Reading a binder's interface, one substitution at a time

The target is a dimethylmenaquinone methyltransferase from Halobacteria, and the sequence shown may be only one domain of it.

Target sequence: MDSEVIETFRTVDSSIVSDALDQYGIDGVATEIGAVDPSQKAVGRVHTLRFEPVSEPGSKTNFPYALLEELRADRVLAIDGVGPELSCWGGNACVLAERAGVEGVVVDGGYRDVPDIRSGSFPVFGRAPTPKTGQRRLTVEEVGGTIDIGGVAVSADDVIVADGTGVVVVPAERASEIAATVAEIRSEESTIEEKIDAGATVADLEDDDHEF

Starting minibinder, 93 residues: SELVEEFLELLEAYIKGEIDKEEFKERIREFAKEVREGGLFSELGEVLEEFAEKYPDKAQDLFEVFEEVAEENEEFGEVIREAFLFALFMMIF

Predicted starting complex, target first:
């Protein structure tokens, strides 16, 4: 995927990306996944993780060393398989992920250390806060596979655009054409803003066939 | 491993002021090559996690030096980012 495609998505909000997906009949809006801090934004190619329960509670989990080669520091990490009651992400994870160059995290599941997350700059998106750790309860099922985030299928290299409004997923194979549509919508909105700043009326804007 | 123990001693020497920043930078550049050749990323990640837990008030200063060296030395940059990724997964697993 071309770096210009990713940069285009960085220039817009999740609402514009959702509008672009609608033109193609793509349902990419994750439900019930939101920003821990509404000012947080994360945009990037996705790397996926799926957890599963350990076979016995309290069991040691094996770290799959192959994960190191498959993970990319410049990605958004997307995590599934956590379940509704467990946290897989907290304040210390934010520090380490930021130092590793990870762009942000999206969890279909729990997170914790909310005050620490909100006081930092690392973007965290998730389903709900919970103090109950997934550590020693969860193990890795798969890395780089297709997962479910808020009802949306997410594969490695898909693009996530996440902000205070929500989380939107763009299929990797459609990302270039979606980015072109996103750029057109952004351009139309800039034109409307310029006309409003110059004193345009609603009637003036309707003549230009713009969306409001 | 002996290499990983030497690295922990190096980190501690720096935060105690026993070596200056320039000597520290040179030593970690040399160390990064050995870590990459030996496949010791997991052990390095464990040391970084242990250090951050033991010295939370010093960890940010240390990580800033790592960023300075990473900017000048691509091999170190790759090593340290992979070590942080390992430490991340040790924590969340």

Every structure, contact and binding effect below comes from computation, not from an experiment, so each should be read as a prediction.

The first round makes one substitution in the binder's helix 3, glutamate 49 to leucine. In the starting design, which serves as the first template, Glu49 has no steady contact with the target. The change is predicted to be beneficial, and the leucine variant becomes the template. Leu49 makes only a light contact with the target's Leu96. An uncharged side chain probably suits a leucine neighbor better than a carboxylate does, though so slim a contact explains only part of the result.

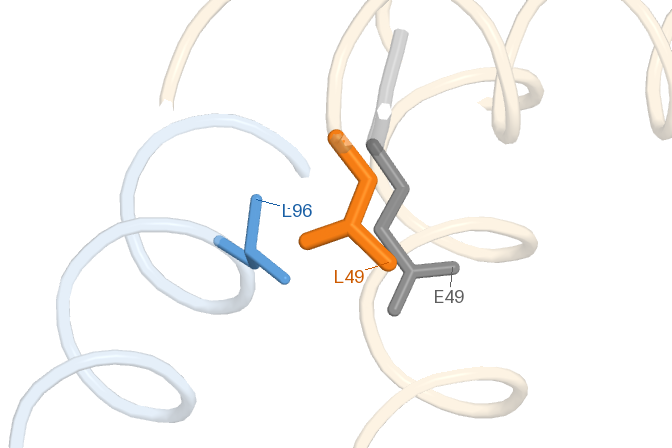
Glutamate 49 to leucine, with the old side chain in gray, the new one in orange and the target's Leu96 in blue. Throughout, dashed lines are the polar contacts of just the one model drawn; only those that persist from model to model count as bonds in the text.

The next round turns to helix 5 of the binder, with methionine 91 to arginine. Met91 lies against the target's Asn92, Ala93 and Leu96, and its backbone hydrogen-bonds to Gln135. The substitution is predicted to destabilize the complex, so the template stays as it was. Arg91 keeps only the packing against Leu96, while the binder's Ile92 gains a contact with the target's Trp89. A likely reason is that a charged side chain is a poor match for the nonpolar surface that methionine covers.

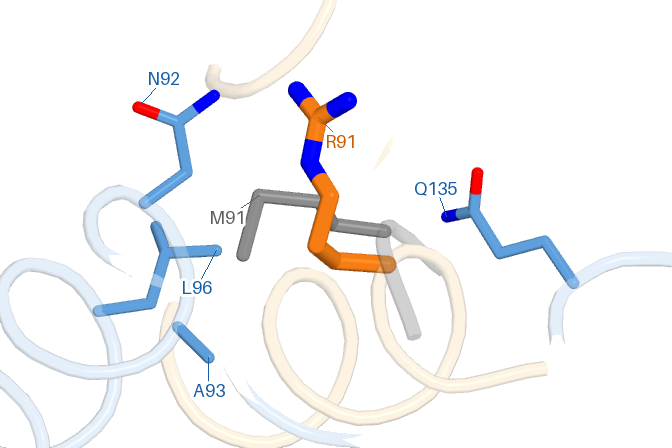
Methionine 91 to arginine, drawn with the target's Asn92, Ala93, Leu96 and Gln135.

Also in helix 5, the third round changes leucine 85 to proline. Leu85 packs against Leu68, Leu71 and Ala100 of the target. Here the prediction is strongly deleterious, and the template is kept. The model no longer settles on a dependable placement for the binder, so there are no new contacts to read. Proline fits badly inside a helix, and the damage probably comes from that as much as from the lost leucine side chain.

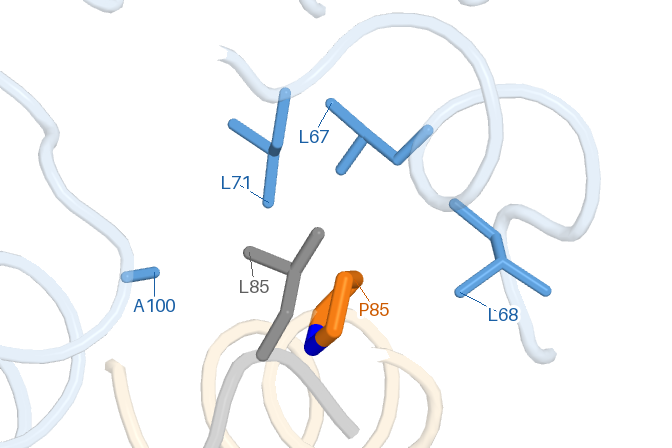
Leucine 85 to proline, drawn with the target's Leu67, Leu68, Leu71 and Ala100.

Near the end of the same helix, isoleucine 92 is replaced by tyrosine. The isoleucine makes only light contact with the target's Cys88 and Ala93. The substitution is predicted to stabilize the complex, and tyrosine is carried forward in the new template. Tyr92 packs against the target's Phe51, and its side chain hydrogen-bonds to the backbone of Cys88; the binder's Phe93 gives up its own contact with Phe51. Tyrosine's mix of aromatic ring and hydroxyl probably helps, since this spot offers a partner for each.

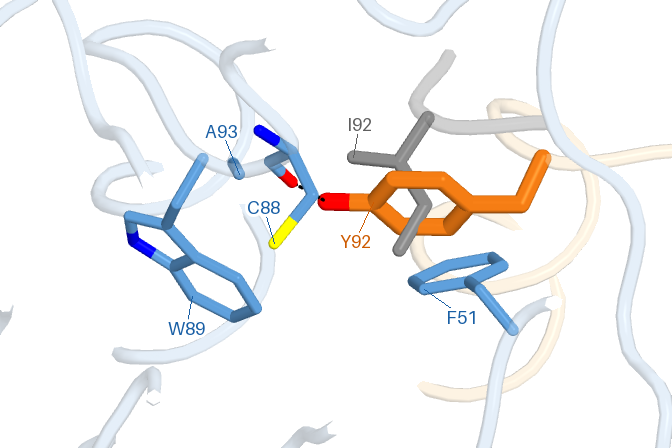
Isoleucine 92 to tyrosine, drawn with the target's Phe51, Cys88, Trp89 and Ala93.

Three substitutions arrive together in the next round: arginine 81 to glutamate and leucine 85 to tyrosine, both in helix 5, and phenylalanine 93 to tryptophan in the loop that follows. In the template Arg81 packs on the target's Ala100, Leu85 on Leu71 and Ala100, and Phe93 on Phe63, Pro64 and Val140. The set is predicted to be highly deleterious, and the template does not change. No reliable arrangement of the two chains emerges. Since the three changes were made at once, the harm cannot be assigned to any one of them.

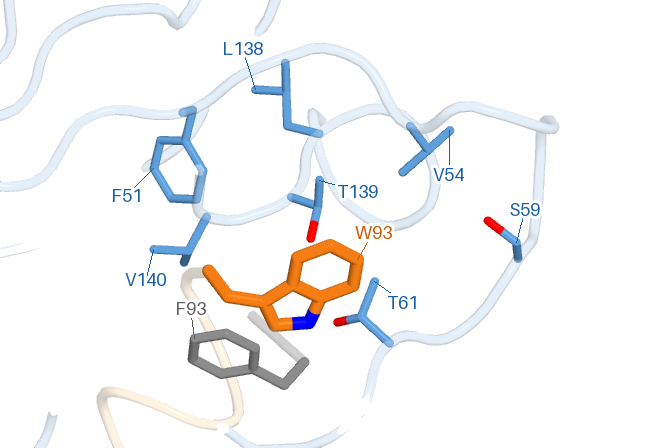
Phenylalanine 93 to tryptophan, laid onto the template's pose, with the target's Phe51, Thr61, Leu138 and Val140 among the residues drawn.

Phenylalanine 84 to tryptophan comes next, again in helix 5. Phe84 rests on the target's Leu96, Arg99 and Ala100. Swapping one aromatic for a larger one is predicted to be deleterious, and phenylalanine stays in the template. Trp84 touches the same three residues, so the direct contacts do not account for the loss. Around it, the binder's Glu67 loses its salt bridge with the target's Arg99 and Tyr92 loses Phe51, while Leu49, Phe89 and Tyr92 each pick up a new contact. The extra bulk may be disturbing its neighbors.

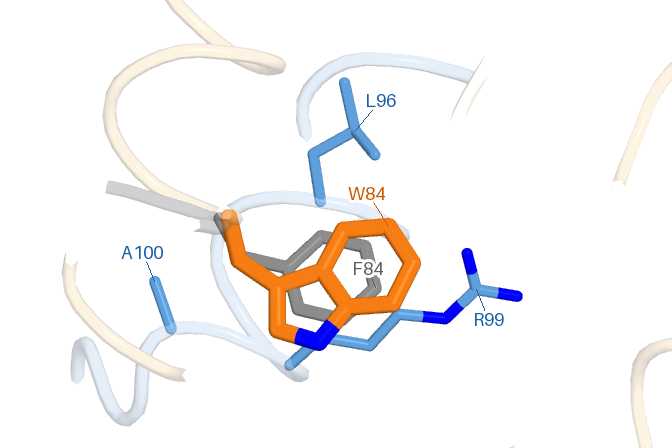
Phenylalanine 84 to tryptophan, drawn with the target's Leu96, Arg99 and Ala100.

Helix 4 is the site of alanine 70 to arginine. Ala70 has no steady contact with the target. Even so, the substitution is predicted to destabilize the complex severely, and the template is retained. The binder has no trustworthy placement in the model, and the contacts offer no explanation. What can be said is that a small, neutral side chain has given way to a long, charged one.

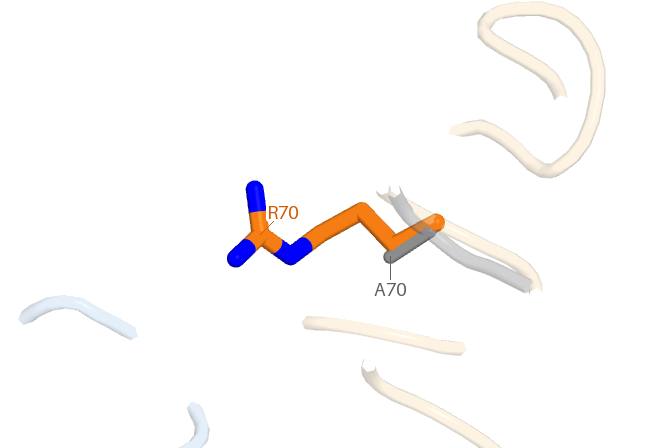
Alanine 70 to arginine, laid onto the template's pose, where no target residue is close enough to be drawn.

The following round pairs leucine 49 to methionine in helix 3 with leucine 88 to phenylalanine in helix 5. Leu49 only grazes the target's Leu96, whereas Leu88 is well buried against Trp89, Ala93, Leu96 and Ala97. Together they are predicted to be strongly deleterious, and both leucines remain. The model gives no dependable pose. Leu88 has more contacts to lose, but this pair alone cannot show which change matters.

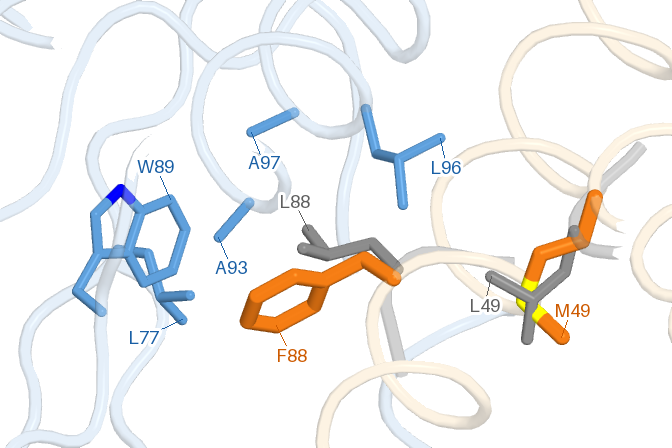
Leucine 49 to methionine and leucine 88 to phenylalanine, with the target's Trp89, Ala93, Leu96 and Ala97 among the residues drawn.

Position 88 is then tested by itself, with leucine 88 to lysine. The leucine still sits among the target's Trp89, Ala93, Leu96 and Ala97. A large destabilization is predicted, and the template stands. Once more the binder cannot be placed with confidence. The likely cause is the positive charge, which is costly to bury among mostly nonpolar side chains.

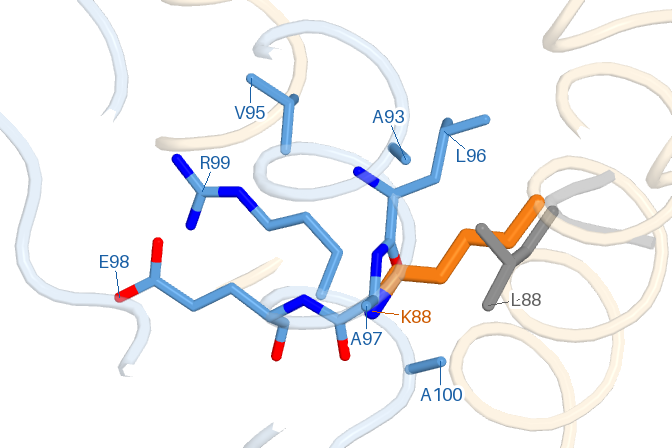
Leucine 88 to lysine, laid onto the template's pose, with the target's Ala93, Leu96, Ala97 and Arg99 among the residues drawn.

Another set of three follows: alanine 52 to isoleucine in helix 3, and phenylalanine 86 to tyrosine and tyrosine 92 to leucine in helix 5. Ala52 has no steady contact; Phe86 packs on the target's Phe63, Tyr65 and Leu68; Tyr92 has its Phe51 packing and its hydrogen bond to the backbone of Cys88. The combination is predicted to be beneficial, and all three substitutions enter the template. The binder shifts on the target. Ile52 now brushes Leu96, Tyr86 keeps only Phe63, and Leu92 packs on Trp89. The binder's Phe41 gains Phe63, Tyr65 and Leu68, while Phe89 loses Leu71 and Phe93 loses Phe63 and Pro64. With the whole pose moving, no single substitution can claim the gain.

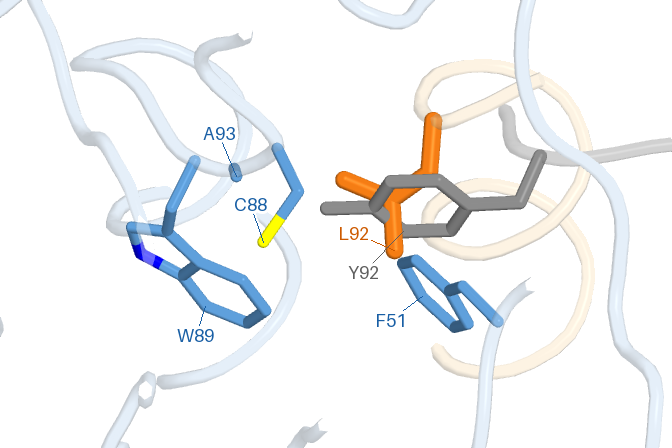
Tyrosine 92 to leucine, drawn with the target's Phe51, Cys88, Trp89 and Ala93.

From this new template, helix 5 takes glutamate 82 to leucine, leucine 85 to phenylalanine and phenylalanine 89 to serine. Glu82 packs on the target's Leu68, Leu85 on Leu67 and Leu71, and Phe89 on Leu49, Phe63, Pro64, Leu67 and Val140. The result is predicted to be far less stable, so none of the three is kept. Leu82 has no steady contact, Phe85 reaches Leu68, Leu71 and Ala100, and Ser89 just grazes Leu67 and Leu68. The binder's Phe41 also loses its three contacts, while Ile52 gains Leu96 and Phe93 gains Phe63. Serine is too small and polar to replace phenylalanine's packing, which probably contributes, but the shares are not separable.

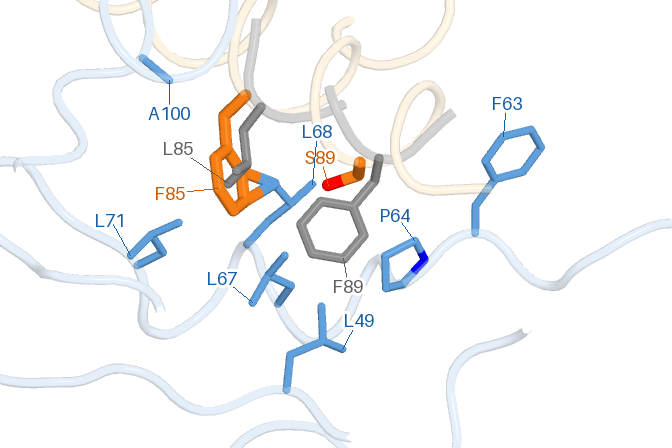
Leucine 85 to phenylalanine and phenylalanine 89 to serine, with the target's Phe63, Leu67, Leu68 and Leu71 among the residues drawn.

The next three substitutions are glutamate 67 to isoleucine in helix 4, and arginine 81 to tyrosine and leucine 88 to alanine in helix 5. Glu67 lightly touches the target's Arg99. Arg81 packs on Ala100, and its side chain hydrogen-bonds to the backbone of Leu71. Leu88 holds its usual place against Trp89, Ala93, Leu96 and Ala97. The set is predicted to be severely deleterious, and the template is unchanged. No firm pose remains. A charge, a hydrogen-bonding side chain and a sizable nonpolar one all disappear at once, so the cause stays open.

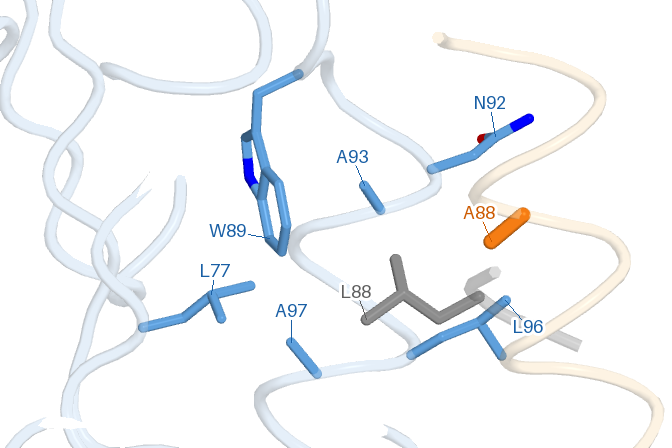
Leucine 88 to alanine, with the target's Trp89, Ala93, Leu96 and Ala97 among the residues drawn.

Alanine 70 to arginine returns, now joined by methionine 91 to glutamine. Ala70 still touches nothing steadily, and Met91 has its packing on the target's Asn92, Ala93 and Leu96 plus the backbone hydrogen bond to Gln135. The pair is predicted to destabilize the complex, and the template holds. Arg70's side chain now hydrogen-bonds to the backbone of the target's Arg99, but Gln91 keeps only Asn92 and Leu96. Elsewhere, the binder's Leu85 trades Leu67 for Leu68, and Phe41 loses Phe63. One new hydrogen bond evidently does not make up for the rest, though the pair does not show which change costs more.

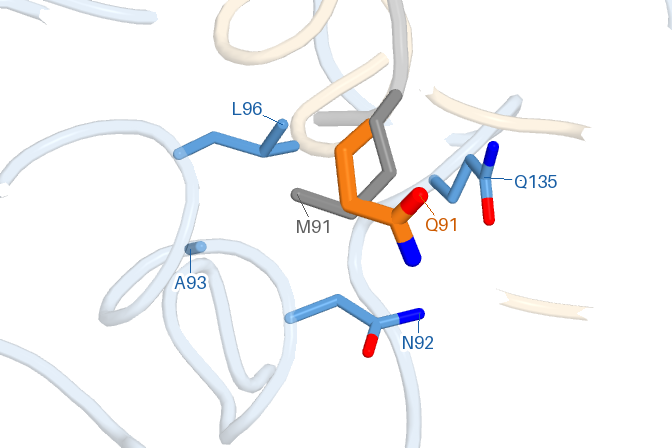
Methionine 91 to glutamine, in the variant that also carries arginine 70, drawn with the target's Asn92, Ala93, Leu96 and Gln135.

Phenylalanine 84 to tryptophan also reappears, with methionine 90 to serine beside it in helix 5 and phenylalanine 93 to tyrosine in the loop. Phe84 packs on the target's Leu96, Arg99 and Ala100; Met90 makes slight contact with Thr61, Phe63 and Gln135; Phe93 packs on Phe51, Thr61, Leu138, Thr139 and Val140, with a backbone-to-backbone hydrogen bond to Arg136. A large loss of stability is predicted, and the template stays. Trp84 keeps its three neighbors and Ser90 has no steady contact. Tyr93 holds Phe51, Thr61 and Val140, and its side chain hydrogen-bonds to the backbone of Asn62, but the bond to Arg136 is gone. The binder's Phe41 and Arg81 lose contacts too. Less nonpolar packing may be part of the reason.

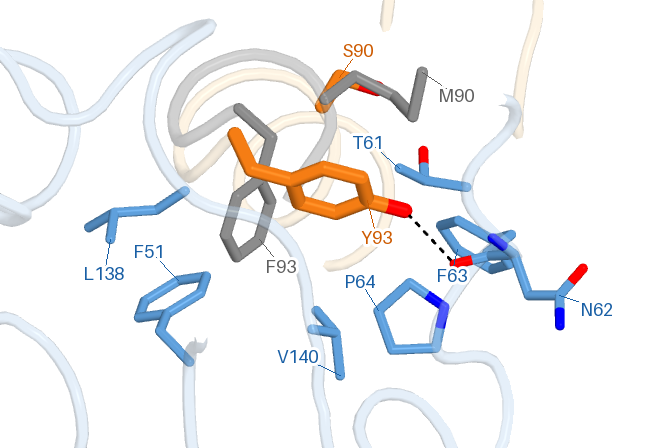
Phenylalanine 93 to tyrosine and methionine 90 to serine, with the target's Phe51, Thr61, Asn62 and Val140 among the residues drawn.

Methionine 91 to glutamine is next tried alone. The methionine's contacts are those already described: Asn92, Ala93 and Leu96, and a backbone hydrogen bond to Gln135. The substitution is predicted to be deleterious, and methionine remains. Gln91 keeps the backbone bond and the packing on Asn92 and Leu96 but loses Ala93. Farther off, the binder's Phe41 loses Phe63, Tyr65 and Leu68, while Leu85 gains Leu68. As with arginine here, a more polar side chain probably suits this mostly nonpolar patch less well.

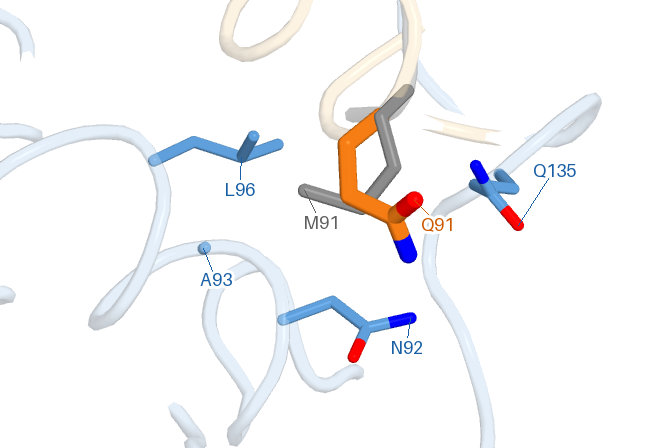
Methionine 91 to glutamine as a single substitution, drawn with the target's Asn92, Ala93, Leu96 and Gln135.

A further set joins phenylalanine 63 to glutamine in helix 4, arginine 81 to tyrosine in helix 5 and phenylalanine 93 to glutamate in the loop. The binder's Phe63 packs on the target's Val95 and Arg99, Arg81 on Ala100 with its hydrogen bond to the backbone of Leu71, and Phe93 on the group from Phe51 to Val140. Together they are predicted to be highly deleterious, and the template is kept. The model finds no convincing pose. Putting a negative charge where Phe93 packs is a plausible source of trouble, but the other two changes may share the blame.

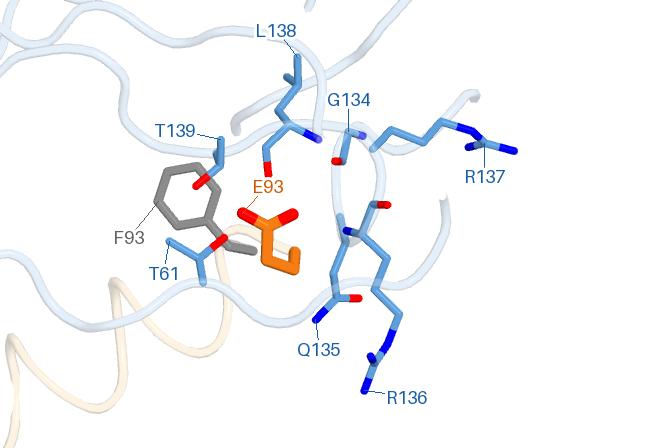
Phenylalanine 93 to glutamate, laid onto the template's pose, with the target's Thr61, Gln135, Arg136 and Leu138 among the residues drawn.

Alanine 70 to arginine is now made by itself in the current template, where Ala70 again has no steady partner. It is predicted to be strongly destabilizing, and alanine stays. Arg70 barely reaches the target's Arg99. The binder's Leu85 exchanges Leu67 for Leu68, and Leu92 gains Phe51. Two positive charges near each other probably repel, which would fit the poor result, though the contacts alone do not explain its size.

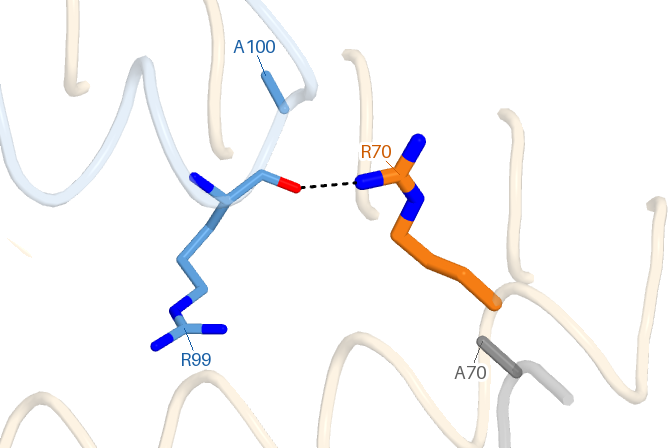
Alanine 70 to arginine in the current template, drawn with the target's Arg99 and Ala100.

Phenylalanine 31 to lysine in helix 2 is paired with phenylalanine 41 to tyrosine in helix 3. Phe31 has no steady contact with the target, while Phe41 packs on Phe63, Tyr65 and Leu68. The pair is predicted to be beneficial, and both substitutions are adopted. Neither new side chain touches the target steadily, so the gain does not come from their own contacts. Instead, the binder's Arg81 forms a salt bridge with the target's Asp74 and hydrogen-bonds to the backbone of Ala100 in place of Leu71, and Ile52 packs on Leu96. Glu82 loses Leu68 and Leu85 loses Leu67. The pairing of opposite charges at Arg81 may help, but which substitution leads to it is unknown.

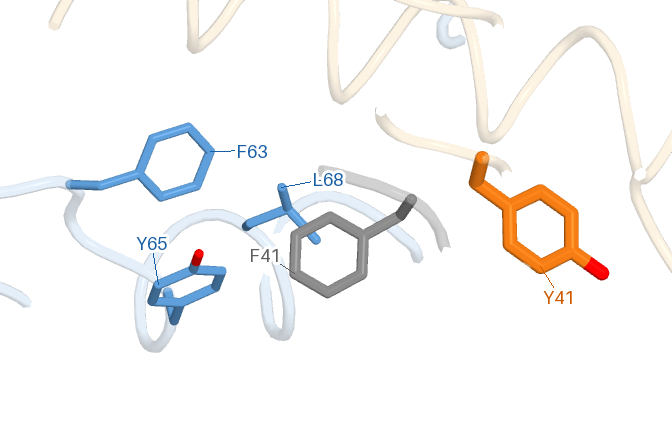
Phenylalanine 41 to tyrosine, drawn with the target's Phe63, Tyr65 and Leu68.

This last template is the best design overall, and it is predicted to bind far better than the starting one. It carries lysine 31, tyrosine 41, leucine 49, isoleucine 52, tyrosine 86 and leucine 92.

Final design: SELVEEFLELLEAYIKGEIDKEEFKERIREKAKEVREGGLYSELGEVLLEFIEKYPDKAQDLFEVFEEVAEENEEFGEVIREAFLYALFMMLF

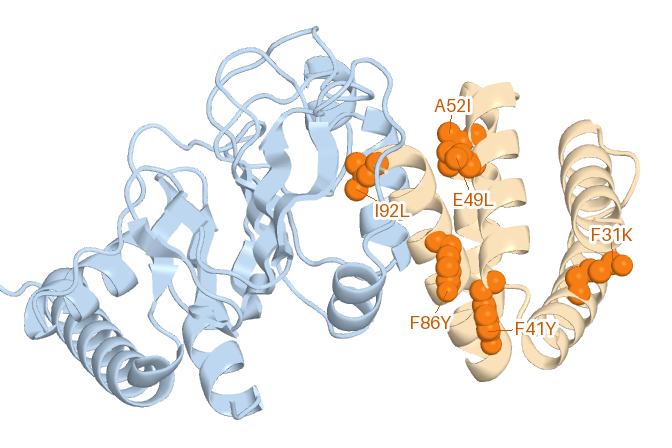
The whole final complex, with the target in pale blue, the binder in pale orange and the side chains that differ from the start as orange spheres.

Taken together, the predictions favor a binder whose helix 5 presents a nonpolar face to this target. Position 88 carries much of it and wants leucine: lysine alone is heavily penalized, and phenylalanine and alanine both appear in failing sets. Position 91 wants methionine, since arginine and glutamine each lose on their own. Position 84 favors phenylalanine over the larger tryptophan, and position 85 favors leucine; proline there fails alone, while tyrosine and phenylalanine fail only in company. Phe89 and the loop's Phe93 supply broad packing, and their replacements all fall in losing sets, so the case for keeping them is suggestive, not proven. Position 92 is more tolerant: tyrosine improves on isoleucine, and leucine later succeeds as part of a set.

Charge belongs at the rim, where it can meet an opposite charge. In the final model the binder's Glu67 pairs with the target's Arg99, Arg81 with Asp74, and Glu82 with Arg72. Changes at these three positions were tried only in groups, so their individual worth remains uncertain. In helix 3, leucine at position 49 is favored over glutamate, and isoleucine 52 comes in with a successful set. What to avoid is clearer: charge in the nonpolar patch, proline within helix 5, and arginine at position 70, where alanine is favored even though it touches nothing.